Minibinder design against a Catenovulum polymerase beta nucleotidyltransferase domain-containing protein

An isoleucine sits at the center of this site, on a helical surface where nonpolar side chains are flanked by charged ones. It belongs to the target, a polymerase beta nucleotidyltransferase domain-containing protein from Catenovulum.

Target sequence: MIIERLKEILNQQPELEIAILYGSAVNGKMRPDSDVDIAVLFNQPLNTSQKLTLASQLEKQLNRSIDLTDLSNLNGTILKQVLSKGVVLIENDKDAKEKLISKMIYNQADMMPYVIRTLKERQKRFLHG

Starting binder: SEKWERYKEELEELMREFKSGSIRDVLRFAYDLVEFYMENPEDEELEEKIEEIVEDLKFLLNR

Modelled complex:
Amino acid sequence: MIIERLKEILNQQPELEIAILYGSAVNGKMRPDSDVDIAVLFNQPLNTSQKLTLASQLEKQLNRSIDLTDLSNLNGTILKQVLSKGVVLIENDKDAKEKLISKMIYNQADMMPYVIRTLKERQKRFLHG
Amino acid sequence: SEKWERYKEELEELMREFKSGSIRDVLRFAYDLVEFYMENPEDEELEEKIEEIVEDLKFLLNR
């Protein structure tokens, strides 16, 4: 029910590309006083006012505290957690999701500098070929 | 080894599904990592990192 209402409200947002539910709501351990964690990606990063407006709208319509995060600002372990453990509610742009997955994988690979240097040289030739 | 050949096959199957764009490039990158390790199988730290990358891709793209 809460998920269906989230999708309804989020589907009304122009320029929304991705919405992912994560945290306690996904684990089935929702407490009445815990936040509903939502990560969103729009075609442009959200400024503070836009984040507050969307969060307030969601809180009012769901009668729940909302923790809203902009996916464009996530990196490292948090980005991996959201993409790996989260439930995708909205996916209006497959290319945007693929770019986030790509970002996550390349972040993992930066711990292998010798191999990355070698493969980047091969990738460079492919792009210029 | 059977594990690494299996990874190559799974990545090739995904590359047939994702024919262009960022995911195709990352799948090719992961495939090249697997091949590199199979030719140089002496580094356990490298093995763990490649496994993590392959398993993350399989999980995220097969959902």

That isoleucine is target I105, and the binder lays its second and third helices around it. Each round edits the template, meaning the best design so far, and every edit is to the binder. However plausible they look, all structures and binding effects here are computed, not measured.

Round 1. L60K puts a lysine in the binder's third helix, where leucine rests against target L83, I101 and M104. Predicted affinity decreases sharply, and the starting design remains the template. The variant cannot be placed reliably on the target, probably because a charge is costly to bury among these nonpolar residues.

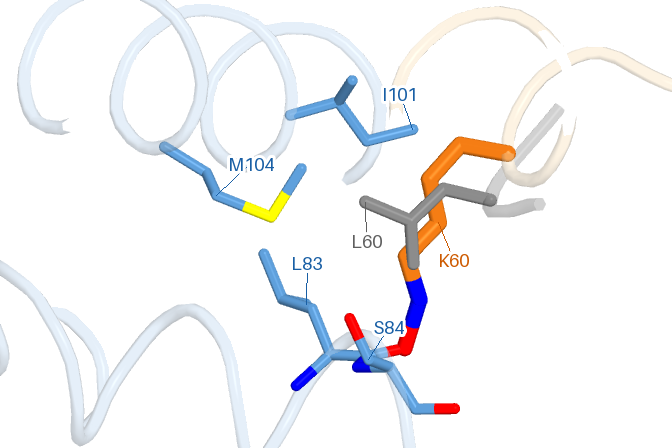
L60K beside target L83, I101 and M104, with the old side chain gray, the new one orange and target residues blue. Only one of the repeated predictions is pictured each time, with dashes for its possible hydrogen bonds; the discussion ignores those that don't recur across predictions.

Round 2. I53W enlarges a third-helix residue that lies against target I105 and Q108. The edit is expected to hurt badly and is dropped. No dependable bound arrangement emerges, which suggests that the center of the interface has no room for an indole ring.

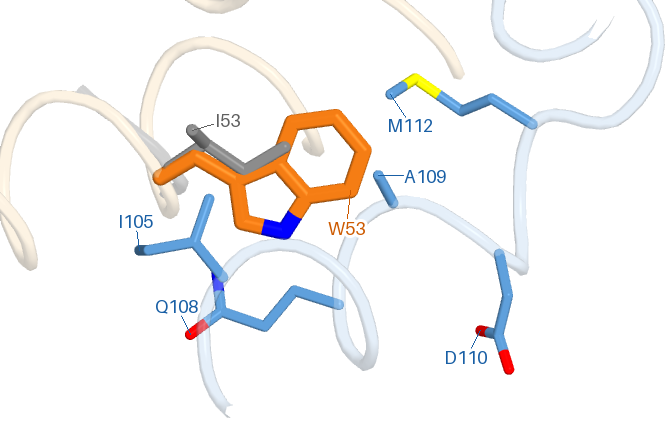
I53W laid onto the earlier design's pose, near target I105, Q108, A109 and M112.

Round 3. I23E replaces a second-helix isoleucine that contacts target E98 and I101. The variant underperforms in silico by a wide margin and is discarded. Its position on the target is uncertain. Glutamate likely gives up nonpolar contact with I101 while bringing a like charge toward E98.

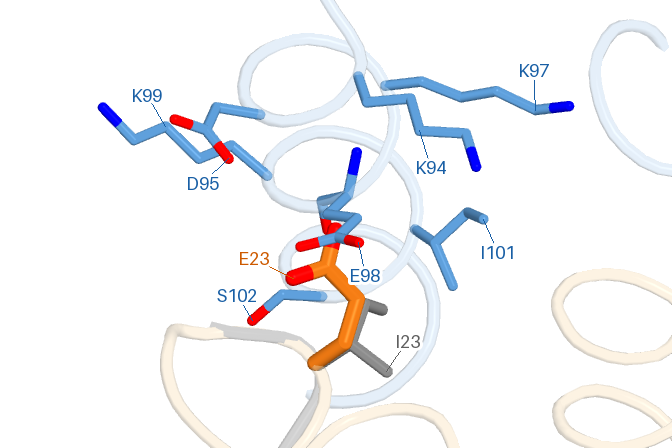
I23E laid onto the earlier design's pose, near target K97, E98, I101 and S102.

Round 4. F59Y adds a hydroxyl to a third-helix ring that leans on target S84. This is predicted to strengthen binding, and the variant becomes the template. The tyrosine only grazes S84, and binder L33 loses contact with target V115, so the contacts do not explain the gain.

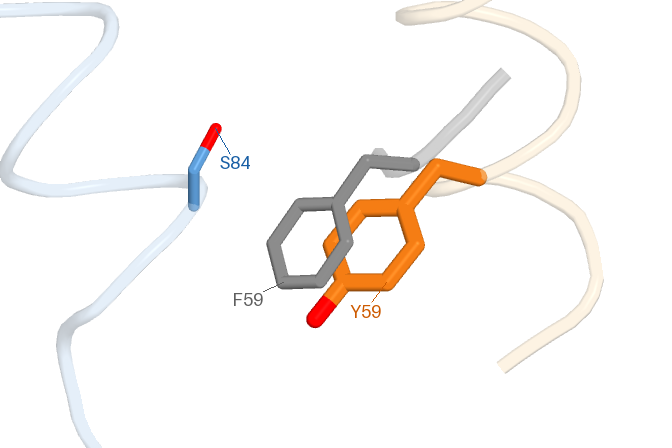
F59Y next to target S84.

Round 5. F18H changes a binder loop residue whose ring lies against target E98. Predicted affinity increases, and the edit is kept. Histidine makes no lasting contact with the target. A more polar ring may suit this peripheral position, though no new interaction accounts for the result.

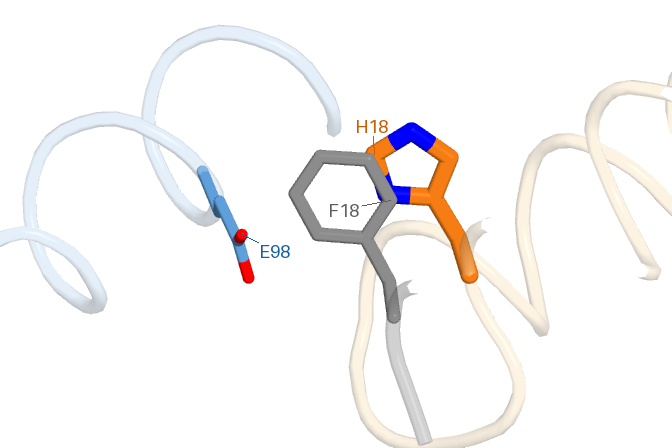
F18H next to target E98.

Round 6. A30V and L60A come together. Binder A30, in the second helix, has no consistent partner, while L60 touches target I101 and M104. The pair is predicted to stabilize the complex, and both edits enter the template. V30 brushes target I105, and A60 retains I101. Binder E52, D56 and Y59 gain packing against target K80, S84 and L83 respectively. Meanwhile, binder S22 loses a backbone hydrogen bond to target S102, and binder L46 parts from target M112 and V115. The helices may settle differently, but neither edit can be credited alone.

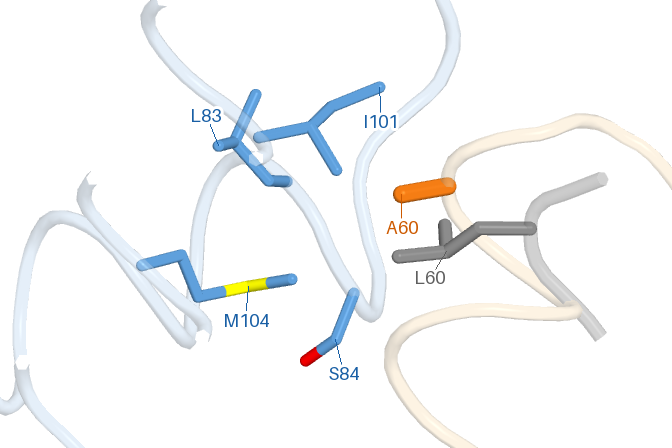
L60A among target L83, S84, I101 and M104.

Round 7. D56Q alters a third-helix aspartate that forms a salt bridge with target K80, touches S84 and hydrogen-bonds to Q108. The edit is predicted to weaken binding, so the template stands. Glutamine still reaches these residues, but the salt bridge is gone and binder E52 no longer packs against K80. The lost charge, the longer side chain or both could be responsible.

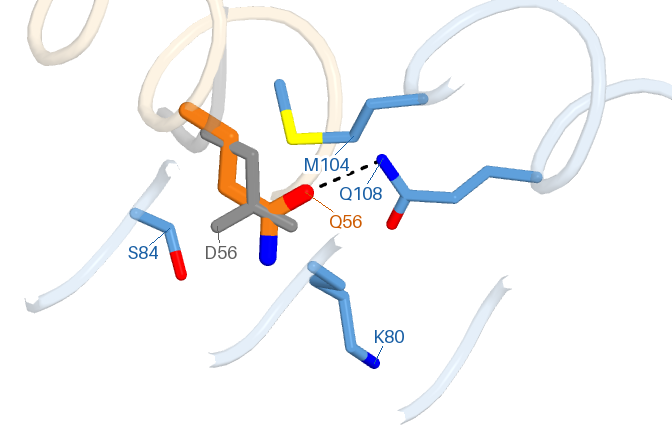
D56Q with target K80, S84, M104 and Q108.

Round 8. F29Y adds a hydroxyl to a second-helix ring nestled among target I105, Y106, A109 and I116. The variant underperforms the template in silico and is set aside. Tyrosine keeps only Y106 and A109, and binder D32 loses target L119. The hydroxyl probably fits poorly in this largely nonpolar hollow and displaces the ring.

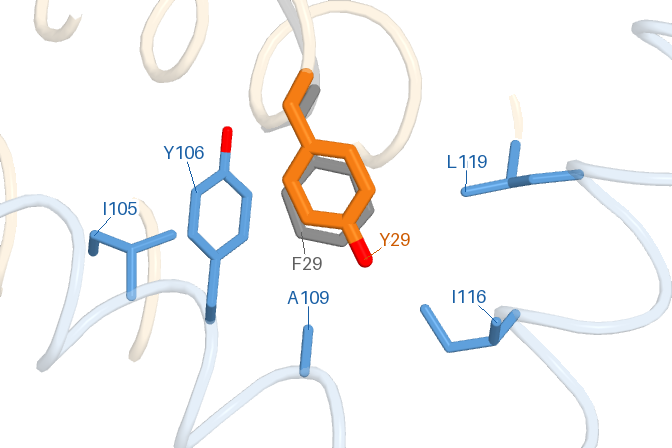
F29Y among target I105, Y106, A109 and I116.

Round 9. F36W enlarges a second-helix ring that covers target V115, T118, L119 and R122. Predicted affinity decreases, and phenylalanine stays. Tryptophan merely skims target Y114, while binder F29, D32 and L33 lose target I105, L119 and M112 respectively. The larger ring appears to unseat a stretch of the helix.

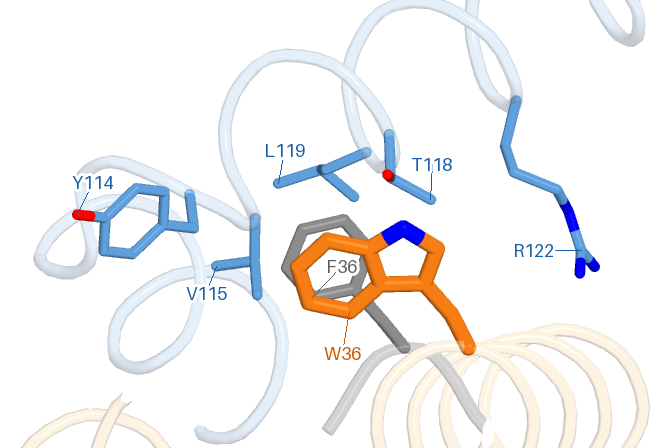
F36W with target Y114, V115, T118, L119 and R122.

Round 10. F29M and I53V change both contacting helices. Binder F29 meets target I105, Y106, A109 and I116, and binder I53 meets target I105 and Q108. Together the edits are predicted to destabilize the complex severely, and neither is kept. Valine retains the isoleucine's partners, but methionine holds only Y106. Binder L33 and I50 also lose target M112, and binder Y59 loses target L83. The missing ring is a plausible cause, although the smaller valine may contribute.

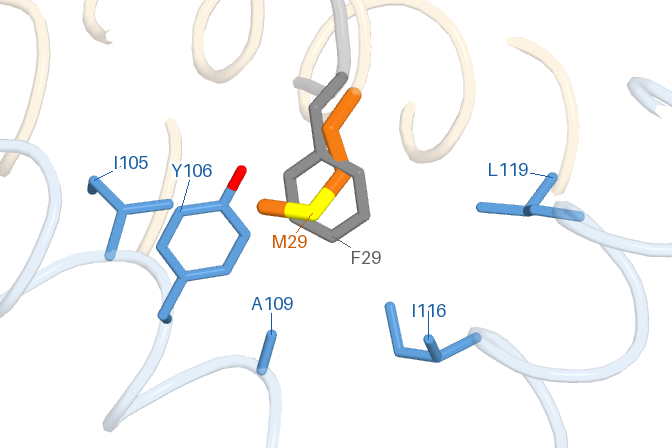
F29M among target I105, Y106, A109 and I116.

Round 11. F29W places a larger aromatic where phenylalanine contacts target I105, Y106, A109 and I116. This is expected to hurt greatly, leaving the template unchanged. Tryptophan reaches only A109 and I116, and binder D32 and I50 lose target L119 and M112 respectively. Like tyrosine and methionine, it misses I105, which suggests that the hollow selects for the shape of a plain phenyl ring.

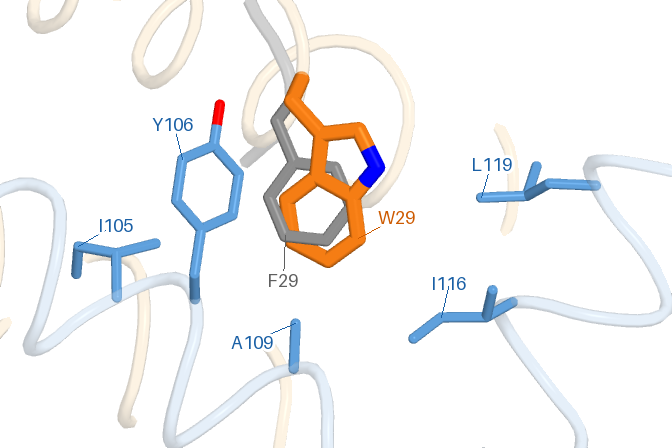
F29W among target I105, Y106, A109 and I116.

Round 12. D32K and E39W replace acidic residues in the second helix, where D32 lies against target L119 and E39 forms a salt bridge with target R122. The combination is predicted to weaken binding and is not carried forward. Lysine scarcely reaches L119, and tryptophan finds no stable partner, though binder L46 and R63 pick up target V115 and V88 respectively. Losing the salt bridge may matter, but its effect cannot be separated from the charge reversal at position 32.

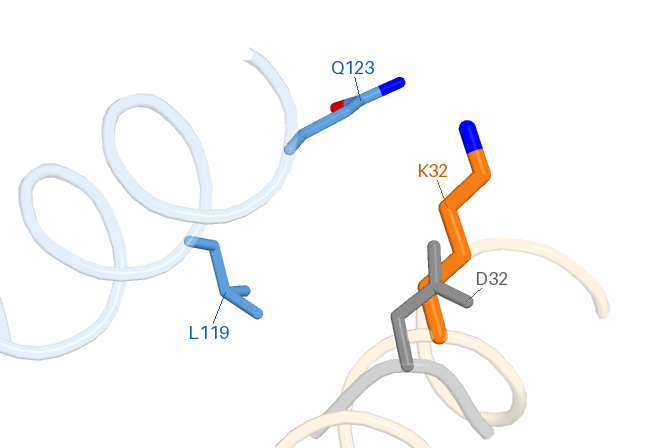
D32K near target L119 and Q123.

Round 13. R63Q changes the binder's C-terminal arginine, which has no persistent contact with the target. The variant outperforms the template in silico and takes its place. Glutamine hydrogen-bonds to the backbone of target G86 and V88 and rests against V88. Its amide can both donate and accept hydrogen bonds, which likely suits the backbone where a target loop runs into a strand.

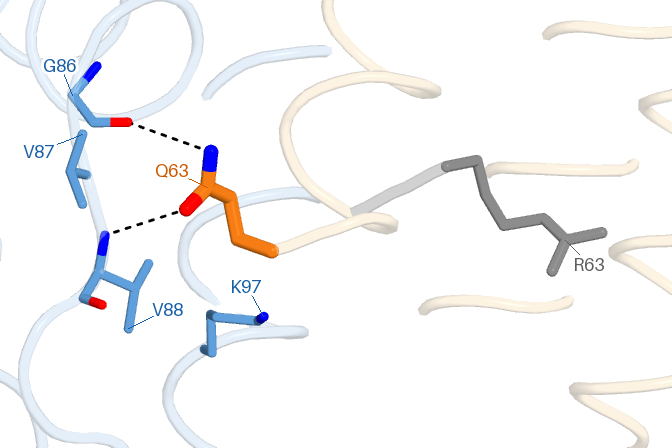
R63Q, with the old binder laid onto the new pose, beside target G86, V87 and V88.

Round 14. E39D shortens the salt-bridge partner of target R122, and D56K reverses the charge of a residue engaging target K80, S84, M104 and Q108. Predicted affinity decreases steeply, and both edits are dropped. D39 hardly reaches R122. K56 still touches K80 and S84, but without the salt bridge, the M104 contact or the hydrogen bond to Q108. Binder Q63 also loses its bond to target G86. Repulsion between the lysines and the shorter reach at position 39 may both play a part.

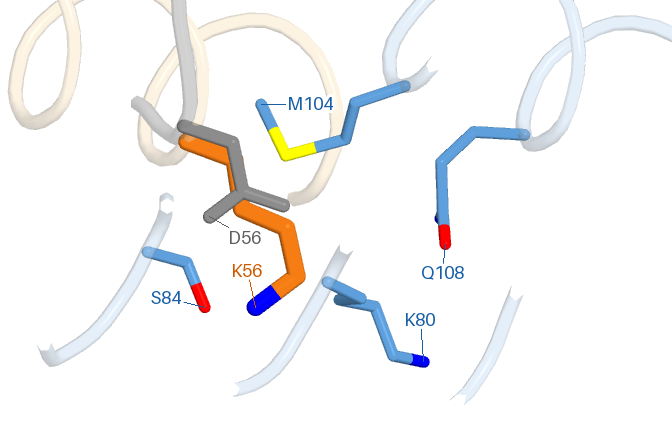
D56K with target K80, S84, M104 and Q108.

Round 15. D43Y replaces a binder loop residue hydrogen-bonded to target Y114, and L46I changes a third-helix residue in light contact with target M112, Y114 and V115. Predicted affinity is essentially unchanged, so the template is retained. The new tyrosine has no regular partner, while isoleucine sits more firmly on M112 and V115. The loss and gain may cancel, or neither may matter much.

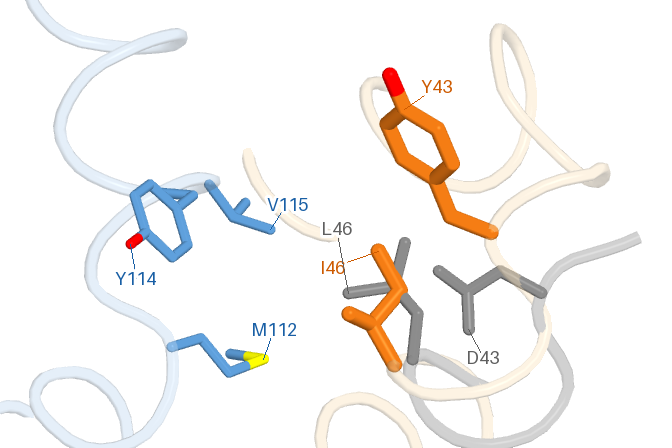
L46I and D43Y near target M112, Y114 and V115.

Round 16. D56N swaps in a neutral amide for the aspartate that pairs with target K80, touches S84 and M104, and hydrogen-bonds to Q108. The edit is expected neither to help nor to hurt appreciably, and aspartate stays. Asparagine keeps S84, M104 and the bond to Q108, although the salt bridge disappears, as does the packing of binder E52 against K80. Since the longer glutamine fares worse in round 7, size and hydrogen-bond geometry probably matter more here than negative charge.

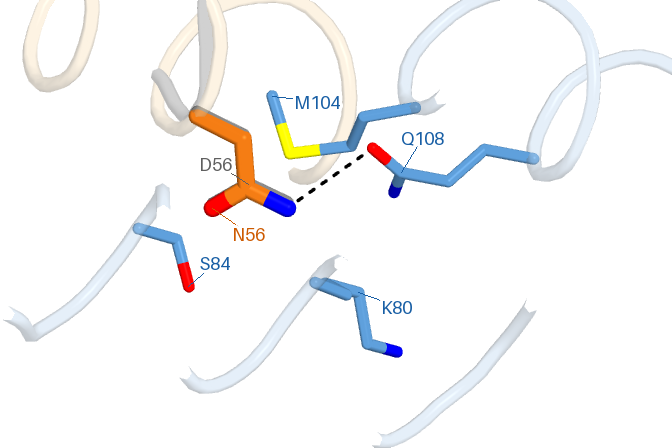
D56N with target K80, S84, M104 and Q108.

The best design overall carries F18H, A30V, F59Y, L60A and R63Q. It far outperforms the starting binder in silico, and its interface is predicted with confidence.

Final binder: SEKWERYKEELEELMREHKSGSIRDVLRFVYDLVEFYMENPEDEELEEKIEEIVEDLKYALNQ

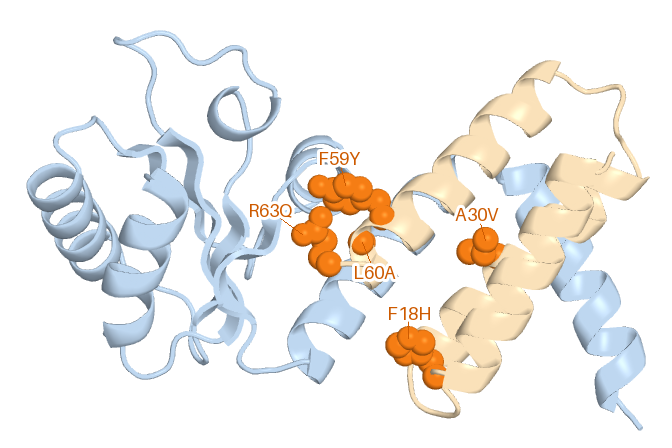
The whole final complex, with the target pale blue, the binder pale orange and side chains that differ from the start as orange spheres.

The predictions favor a closely fitted nonpolar core over target I101, I105 and the surface extending to L119. Binder I23, V26, F29, L33, F36, I53 and L57 carry it, with phenylalanine preferred at 29 and 36 and aliphatic side chains at the rest. Alanine serves at binder position 60, at least alongside valine at 30.

Around that core, the predictions favor polar groups with suitable reach. Binder position 56 takes a short aspartate or asparagine that bonds to target Q108, and glutamate at binder position 39 reaches target R122. In the final model, binder Y59 and Q63 hydrogen-bond to the target backbone between K85 and V88, while binder H18 stays off the interface. The changes to avoid are charges in place of the nonpolar residues at binder positions 23 and 60, tryptophan at 29, 36 or 53, a hydroxyl on the ring at 29, and longer side chains at 56.